Interviewer: The site on this DALR anticodon-binding domain-containing protein from Actinomadura combines hydrophobic helix surfaces, a glycine-rich loop and exposed arginines. How does a minibinder cover the greasy parts while accommodating charges and bare backbone?

The target is MRYAFARAAAVGRRARDFGMRGGRPVGLERPEEQALLALLGEMPGWARHGELSGFLVRLADGFHDVYERCPALPQGEEKPGAVHAARITLAEAARIALSNGLKMIGEIPRERL

The starting binder is MKKKKEEKEEKKRNKIVQEGLDFVKTQVKKKKSEEEIEKIIEKLIKKISGLSPKEKKNFKRILLGIGKDQYILLNS

The two are predicted to dock like this:
Amino acid sequence: MRYAFARAAAVGRRARDFGMRGGRPVGLERPEEQALLALLGEMPGWARHGELSGFLVRLADGFHDVYERCPALPQGEEKPGAVHAARITLAEAARIALSNGLKMIGEIPRERL
Amino acid sequence: MKKKKEEKEEKKRNKIVQEGLDFVKTQVKKKKSEEEIEKIIEKLIKKISGLSPKEKKNFKRILLGIGKDQYILLNS
Repeated sequence: MRYAFARAAAVGRRARDFGMRGGRPVGLERPEEQALLALLGEMPGWARHGELSGFLVRLADGFHDVYERCPALPQGEEKPGAVHAARITLAEAARIALSNGLKMIGEIPRERL
Repeated sequence: MKKKKEEKEEKKRNKIVQEGLDFVKTQVKKKKSEEEIEKIIEKLIKKISGLSPKEKKNFKRILLGIGKDQYILLNS
């Protein structure tokens, strides 16, 4: 969980350093992206019912899959596009959700490891 | 030239997304119920032009993921 939060925070910082920003949630059609989106939508229910630690492991794994298979920053000679901006938004949402979840279970979110 | 125009349009789209996130955070601070927050999110999504139904569903999920957790932090 802490590693996933730190990775999500790093995406946002690196994007800002390169002048890239989050954008509209367009083009998030990869299976990994859809899985992470579904997890984000489930967050309120799990936070209310007290099984949050197990859910946060699932959320962290979902973000790791997106991080590895759906990079928010352009790779190689790839140029920035709409999907990269959408992925930056998705990473920011994951950062906030993981940060809040860690605080709720008594952990301190650390953006830098 | 096409890249510069696309970047300008993307910057405007980013502002709309950021305004939506900030609005949800404000509504959570007002300690509204989950049902009220969901209605506020749907109203916001309806207001945002240029998103397909699938994209609106994606944005709704994003807003839900951050909205409830902000409420818990504000009450701790």

Designer: It lays its third helix along the target's helices and its first against the loop. Structures and the effects of mutations are all inferred from computer predictions, with nothing measured.

Interviewer: Take binder mutation D69→N. The aspartate rests against target M43 and N100.

Designer: The prediction is essentially unchanged, so the start remains the running best. Asparagine keeps the same neighbours, suggesting that the negative charge is dispensable.

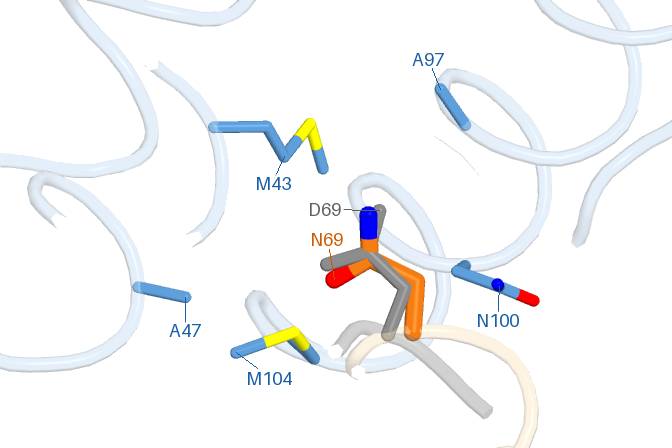
D69→N near target M43 and N100, with the old side chain gray, the new one orange and target residues blue. The close-ups each come from a single predicted structure, whose polar contacts are dashed; some don't hold up in repeat predictions, and the text doesn't count them.

Interviewer: What about D69→N together with N14→D and L73→E? N14 lies along target R21 to G23, hydrogen-bonding to the loop's backbone, and L73 touches target N100 and K103.

Designer: Again neither a predicted gain nor a loss, and nothing is kept. D14 bonds to the backbone of target R24 instead, while E73 finds no steady partner. The leucine's packing appears expendable.

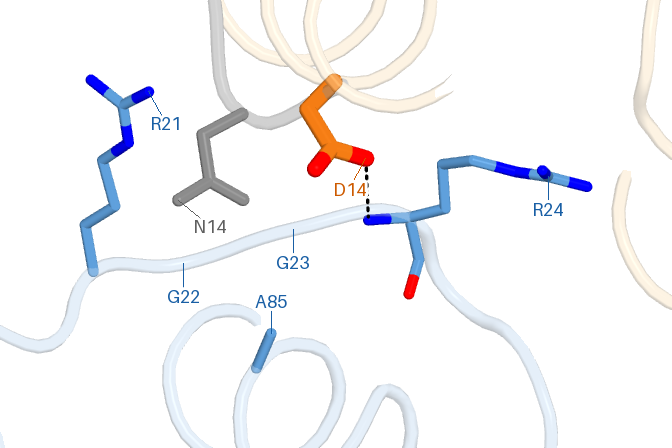
N14→D beside target R21, G22, G23 and R24.

Interviewer: E55 sits against target V26. What does E55→K do?

Designer: It brings a large predicted loss and is dropped. The binder has no reliable placement, so there are no new contacts to read. A positive charge may be unwelcome near the arginine-bearing loop, or something particular to glutamate may be needed.

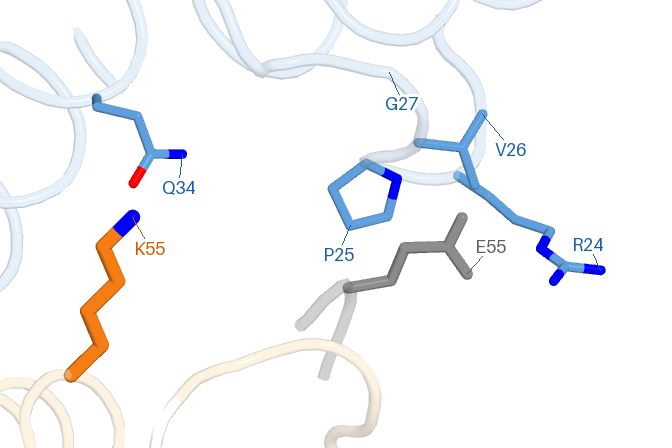
E55→K with target R24, P25 and V26.

Interviewer: Consider L64→I with D69→E. L64 touches target G41, and D69 has M43 and N100.

Designer: The design comes out level, leaving the running best in place. I64 also reaches target P44, while E69 keeps only M43, and a backbone hydrogen bond from binder G65 to target L40 disappears. The changes may offset each other.

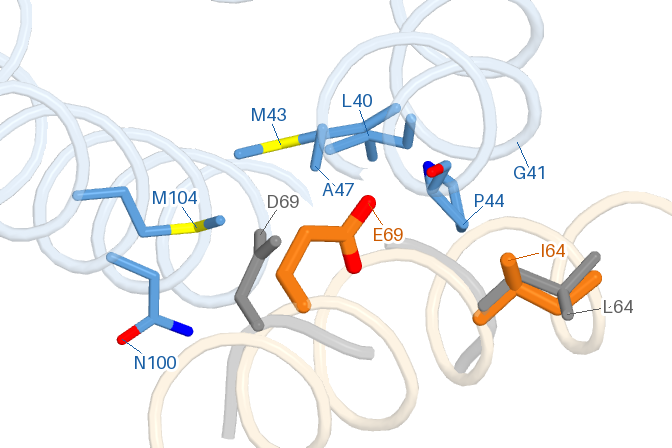
L64→I and D69→E near target G41, M43, P44 and N100.

Interviewer: And E9→L, R61→I and L73→N? E9 has no steady contact, R61 lies over target L37, A38 and G41, and L73 meets N100 and K103.

Designer: That is a predicted loss, with an uncertain binding position, and it is discarded. A short, branched isoleucine might not cover the helix as arginine's long chain does, but any of the three could contribute.

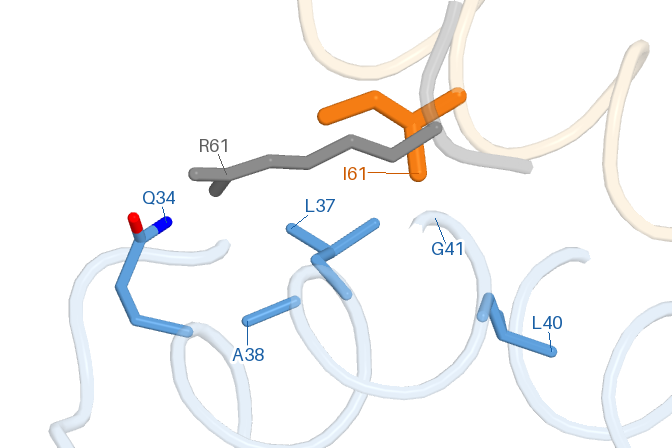
R61→I facing target L37, A38 and G41.

Interviewer: Suppose we combine E55→M, N58→A and L73→F. The old residues touch target V26, L37, and N100 with K103, respectively.

Designer: The predicted loss is large, so these go too. No dependable arrangement emerges. Removing the glutamate is a suspect, since even a hydrophobic replacement beside valine fails in this company.

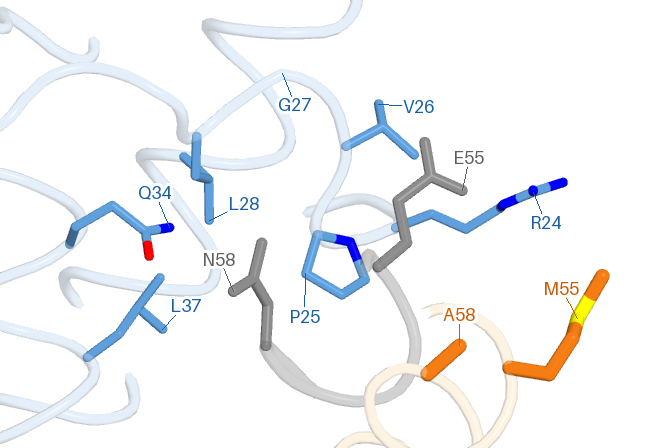
E55→M and N58→A near target V26 and L37.

Interviewer: How about V17→K, E34→D and E55→N? V17 leans on target G23 and R24, binder E34 forms a salt bridge with target R48, and E55 touches V26.

Designer: Another large predicted loss, without a trustworthy pose, and the start stands. Lysine could repel R24, and the shorter aspartate might miss R48, though replacing E55 could be enough by itself.

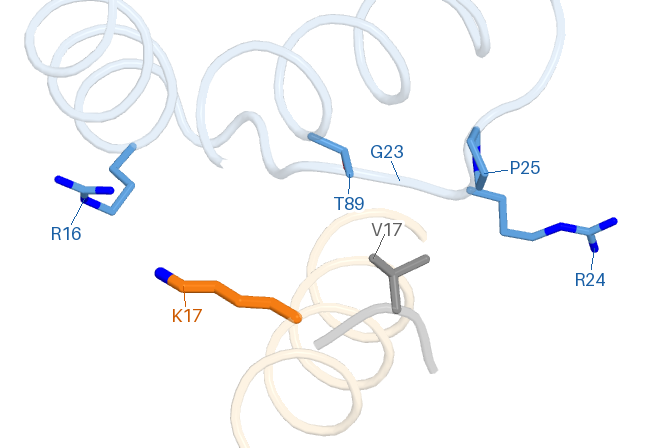
V17→K beside target G23, R24 and P25.

Interviewer: Now R61→K and L73→T, where arginine covers target L37, A38 and G41, and leucine meets N100 and K103.

Designer: The prediction holds steady, and neither is adopted. K61 retains L37 and G41, while T73 has no lasting contact. Lysine probably substitutes because it too offers a long hydrocarbon stem with a charged tip.

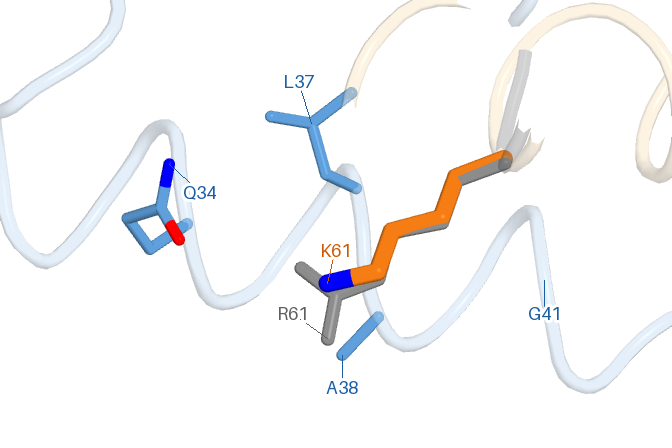
R61→K facing target L37, A38 and G41.

Interviewer: I72 rests on target M104. What happens with I72→F?

Designer: A predicted gain makes this the running best. Oddly, F72 has no steady target contact in this model, so its own contacts don't explain the result. Elsewhere, binder V17 reaches target P25 and binder K25 reaches target I96, perhaps reflecting a small change in seating.

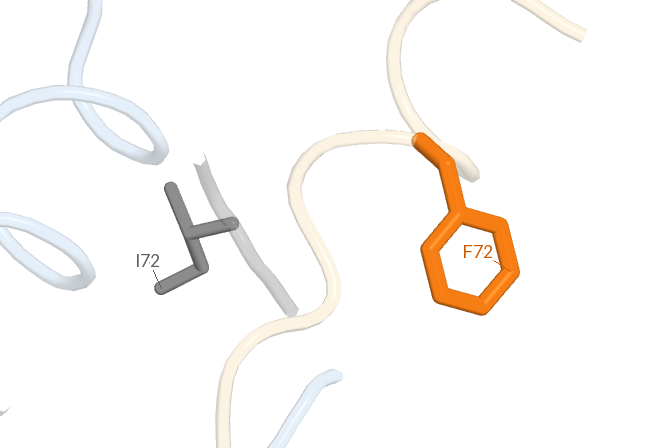
I72→F, with no target residue close enough to be drawn.

Interviewer: On that background, take N14→Y and F59→I. N14 now touches target G23 and bonds to the backbone of R24, while F59 sits on target P25.

Designer: The pair gives a predicted loss and is left behind. The binder shifts, Y14 only grazes target G22, and binder V17 leaves the loop, although I59 still meets P25. Since aspartate was tolerated at 14, tyrosine may be too bulky, but it isn't tested alone.

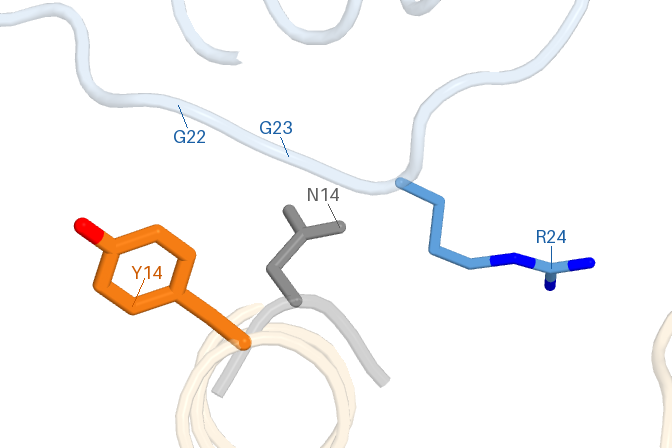
N14→Y beside target G22, G23 and R24.

Interviewer: What of R13→H, I66→F and Q70→L? R13 lies against target R24. I66 packs against target A93 and I96, with its backbone bonded to N100, and Q70 touches target W46 and M104.

Designer: Together they cause a large predicted loss and are rejected. The model cannot place the binder with confidence. Phenylalanine might crowd the patch that isoleucine fits, though the mutations can't be separated.

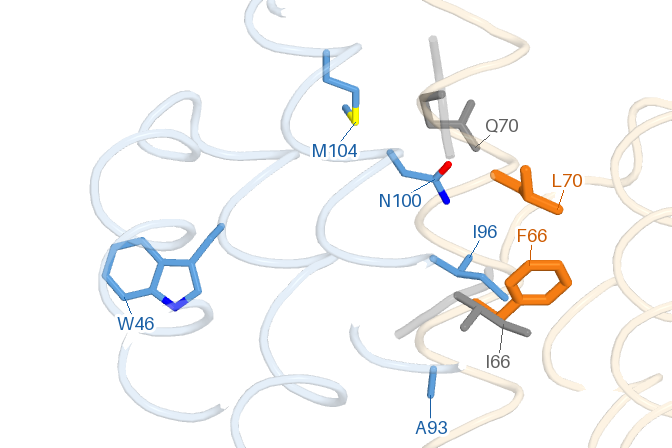
I66→F and Q70→L near target W46, A93, I96, N100 and M104.

Interviewer: Then K15→E, Q18→N and F59→M? Neither K15 nor Q18 has a steady partner, and F59 contacts target P25.

Designer: This is a predicted gain, and all three enter the running best. E15 forms a salt bridge with target R21, N18 hydrogen-bonds to the backbone of target G22, and M59 stays on P25. Glycine leaves its backbone accessible to a short amide, and an acid complements arginine, so both are plausible contributors.

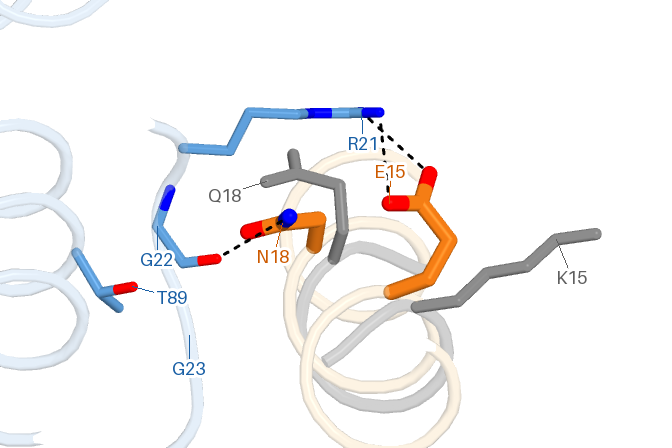
K15→E and Q18→N beside target R21 and G22.

Interviewer: Try K11→E, D69→T and L73→N. K11 makes no steady contact. At this stage D69 touches target N100, and L73 touches target W46.

Designer: They yield a predicted gain and are carried forward together. E11 remains unpartnered, T69 meets target M43, and N73 hydrogen-bonds to N100 while touching M104. Binder Q70 also bonds to N100, so polar pairing may help here. L73→N was also in an earlier losing design, so it is no guarantee.

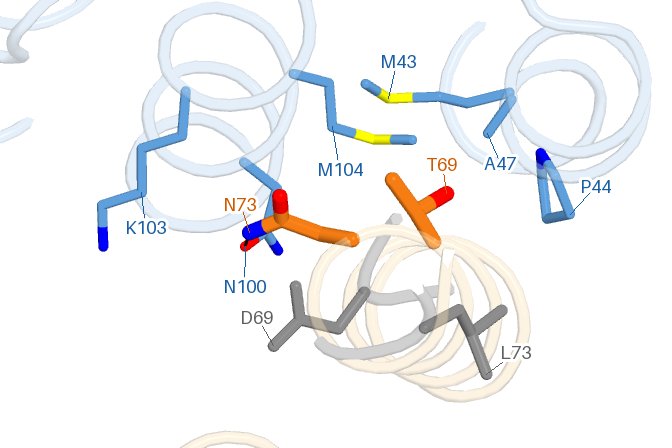
D69→T and L73→N near target M43, N100 and M104.

Interviewer: What follows from L51→F and N58→K? L51, in a binder loop, just brushes target R24, and N58 sits against target P25 and L37.

Designer: A large predicted loss follows, and the running best stays. The binder adopts a different pose, with F51 lacking a steady contact and K58 against target E29 and Q34. The larger side chains may not fit the original arrangement.

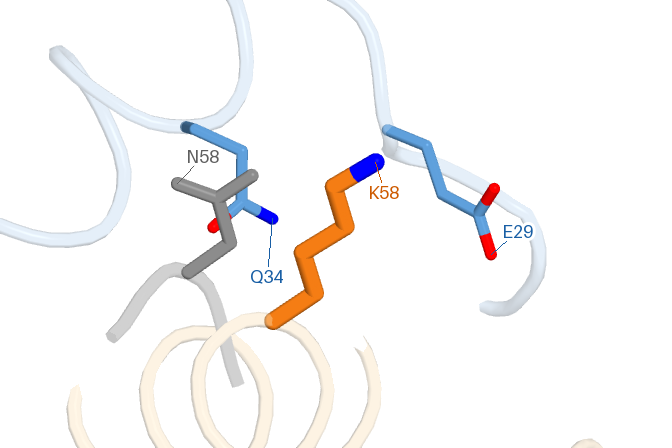
N58→K with target E29 and Q34.

Interviewer: Take K25→R, E55→V and Q70→L. Binder K25 forms a salt bridge with target E92 and touches I96, near the like charge of R95. E55 meets target V26, and Q70 hydrogen-bonds to N100.

Designer: Here too the predicted loss is large, and none is retained. The binder sits differently: R25 and V55 have no stable partners, and L70 lands on target A93. Lost polar interactions may matter, and replacing E55 is again a suspect.

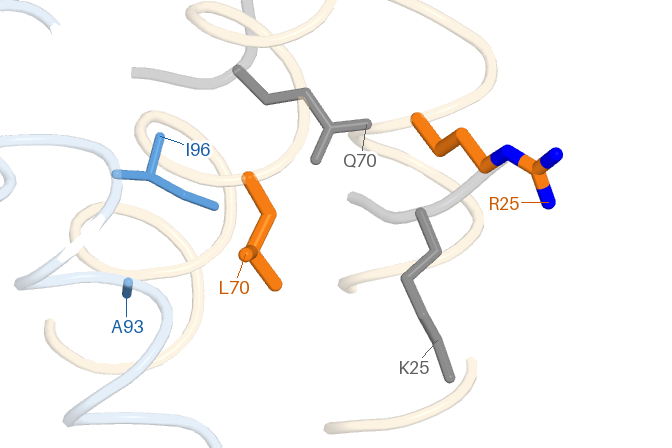
K25→R and Q70→L with target A93 and I96.

Interviewer: And N58→K alone, replacing the asparagine against target P25 and L37?

Designer: It gives a predicted loss, so asparagine stays. Lysine keeps those neighbours and adds a salt bridge to target E29 and a hydrogen bond to the backbone of G27. However, binder R61 loses target A38, and binder I66 loses target A97. The new bonds may come at the expense of helix packing.

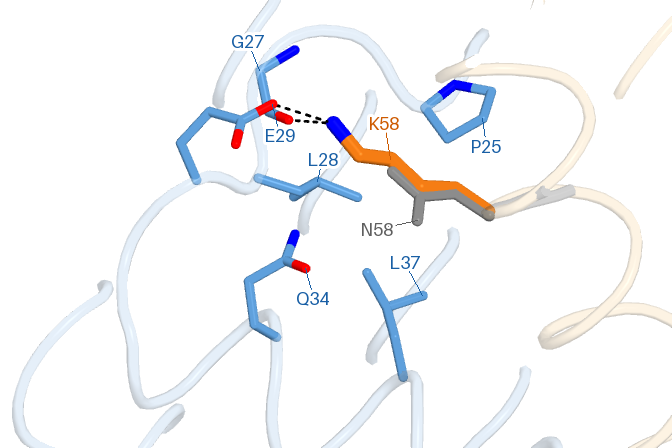
N58→K among target P25, G27, E29 and L37.

Interviewer: What about R13→A with G65→A? R13 presses against target R24, positive beside positive, and G65 makes only glancing contact with target L40 and P44.

Designer: The outcome is a predicted gain, and both join the running best. A13 still touches R24, A65 packs against L40, and binder I62 regains target A93. Relieved repulsion could help, as could a methyl group that fills space and favors a helix. Neither mutation is isolated.

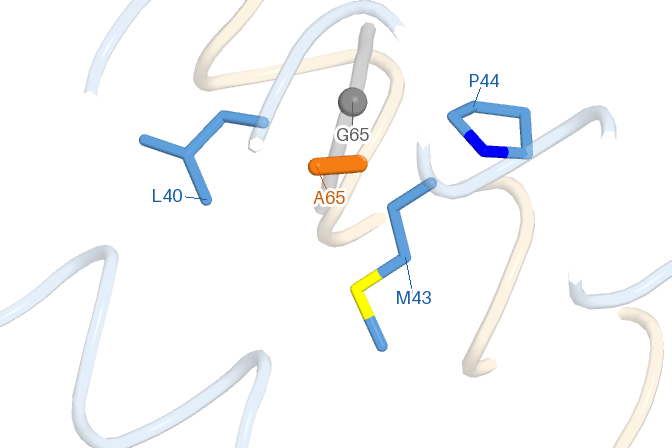
G65→A facing target L40, M43 and P44.

Interviewer: Where does that leave the binder?

Designer: That design is the overall best, a large predicted gain over the start, with a confidently modelled interface. It carries K11→E, R13→A, K15→E, Q18→N, F59→M, G65→A, D69→T, I72→F and L73→N.

Its sequence is MKKKKEEKEEEKANEIVNEGLDFVKTQVKKKKSEEEIEKIIEKLIKKISGLSPKEKKNMKRILLAIGKTQYFNLNS

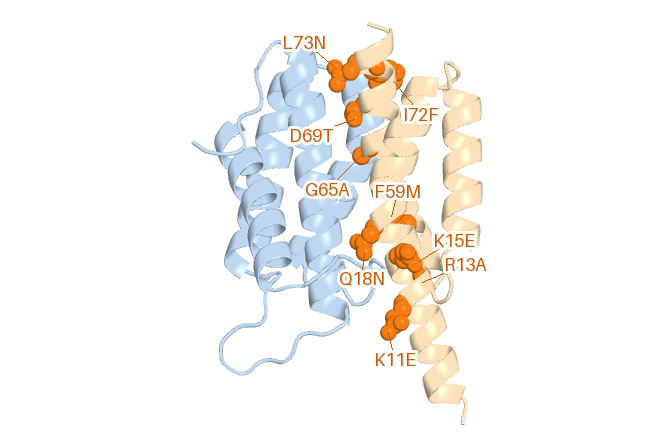
The whole final complex, with the target pale blue, the binder pale orange and side chains that differ from the start as orange spheres.

Interviewer: So what does this target want?

Designer: The predictions favor a third helix with closely fitted hydrophobic side chains: M59 on target P25, I62 and I66 across target L37, A93 and I96, and a small A65 on target L40. In the final model, F72 also reaches target A47, R48 and M104. A long arginine or lysine suits binder position 61.

Around that core, they favor short polar side chains, with N14 and N18 bonding to the target loop's backbone and T69 and N73 to target N100. Binder E10 and E34 pair with target R24 and R48, and a neutral A13 sits beside R24. Several of these preferences rest on combined mutations or modelled contacts alone.

They most consistently favor keeping binder E55, since every design replacing it shows a large predicted loss, although its contact with target V26 doesn't explain why. They disfavor lysine at 58 despite its salt bridge and, less certainly, bulky aromatics at 14, 51 and 66 and leucine at 70.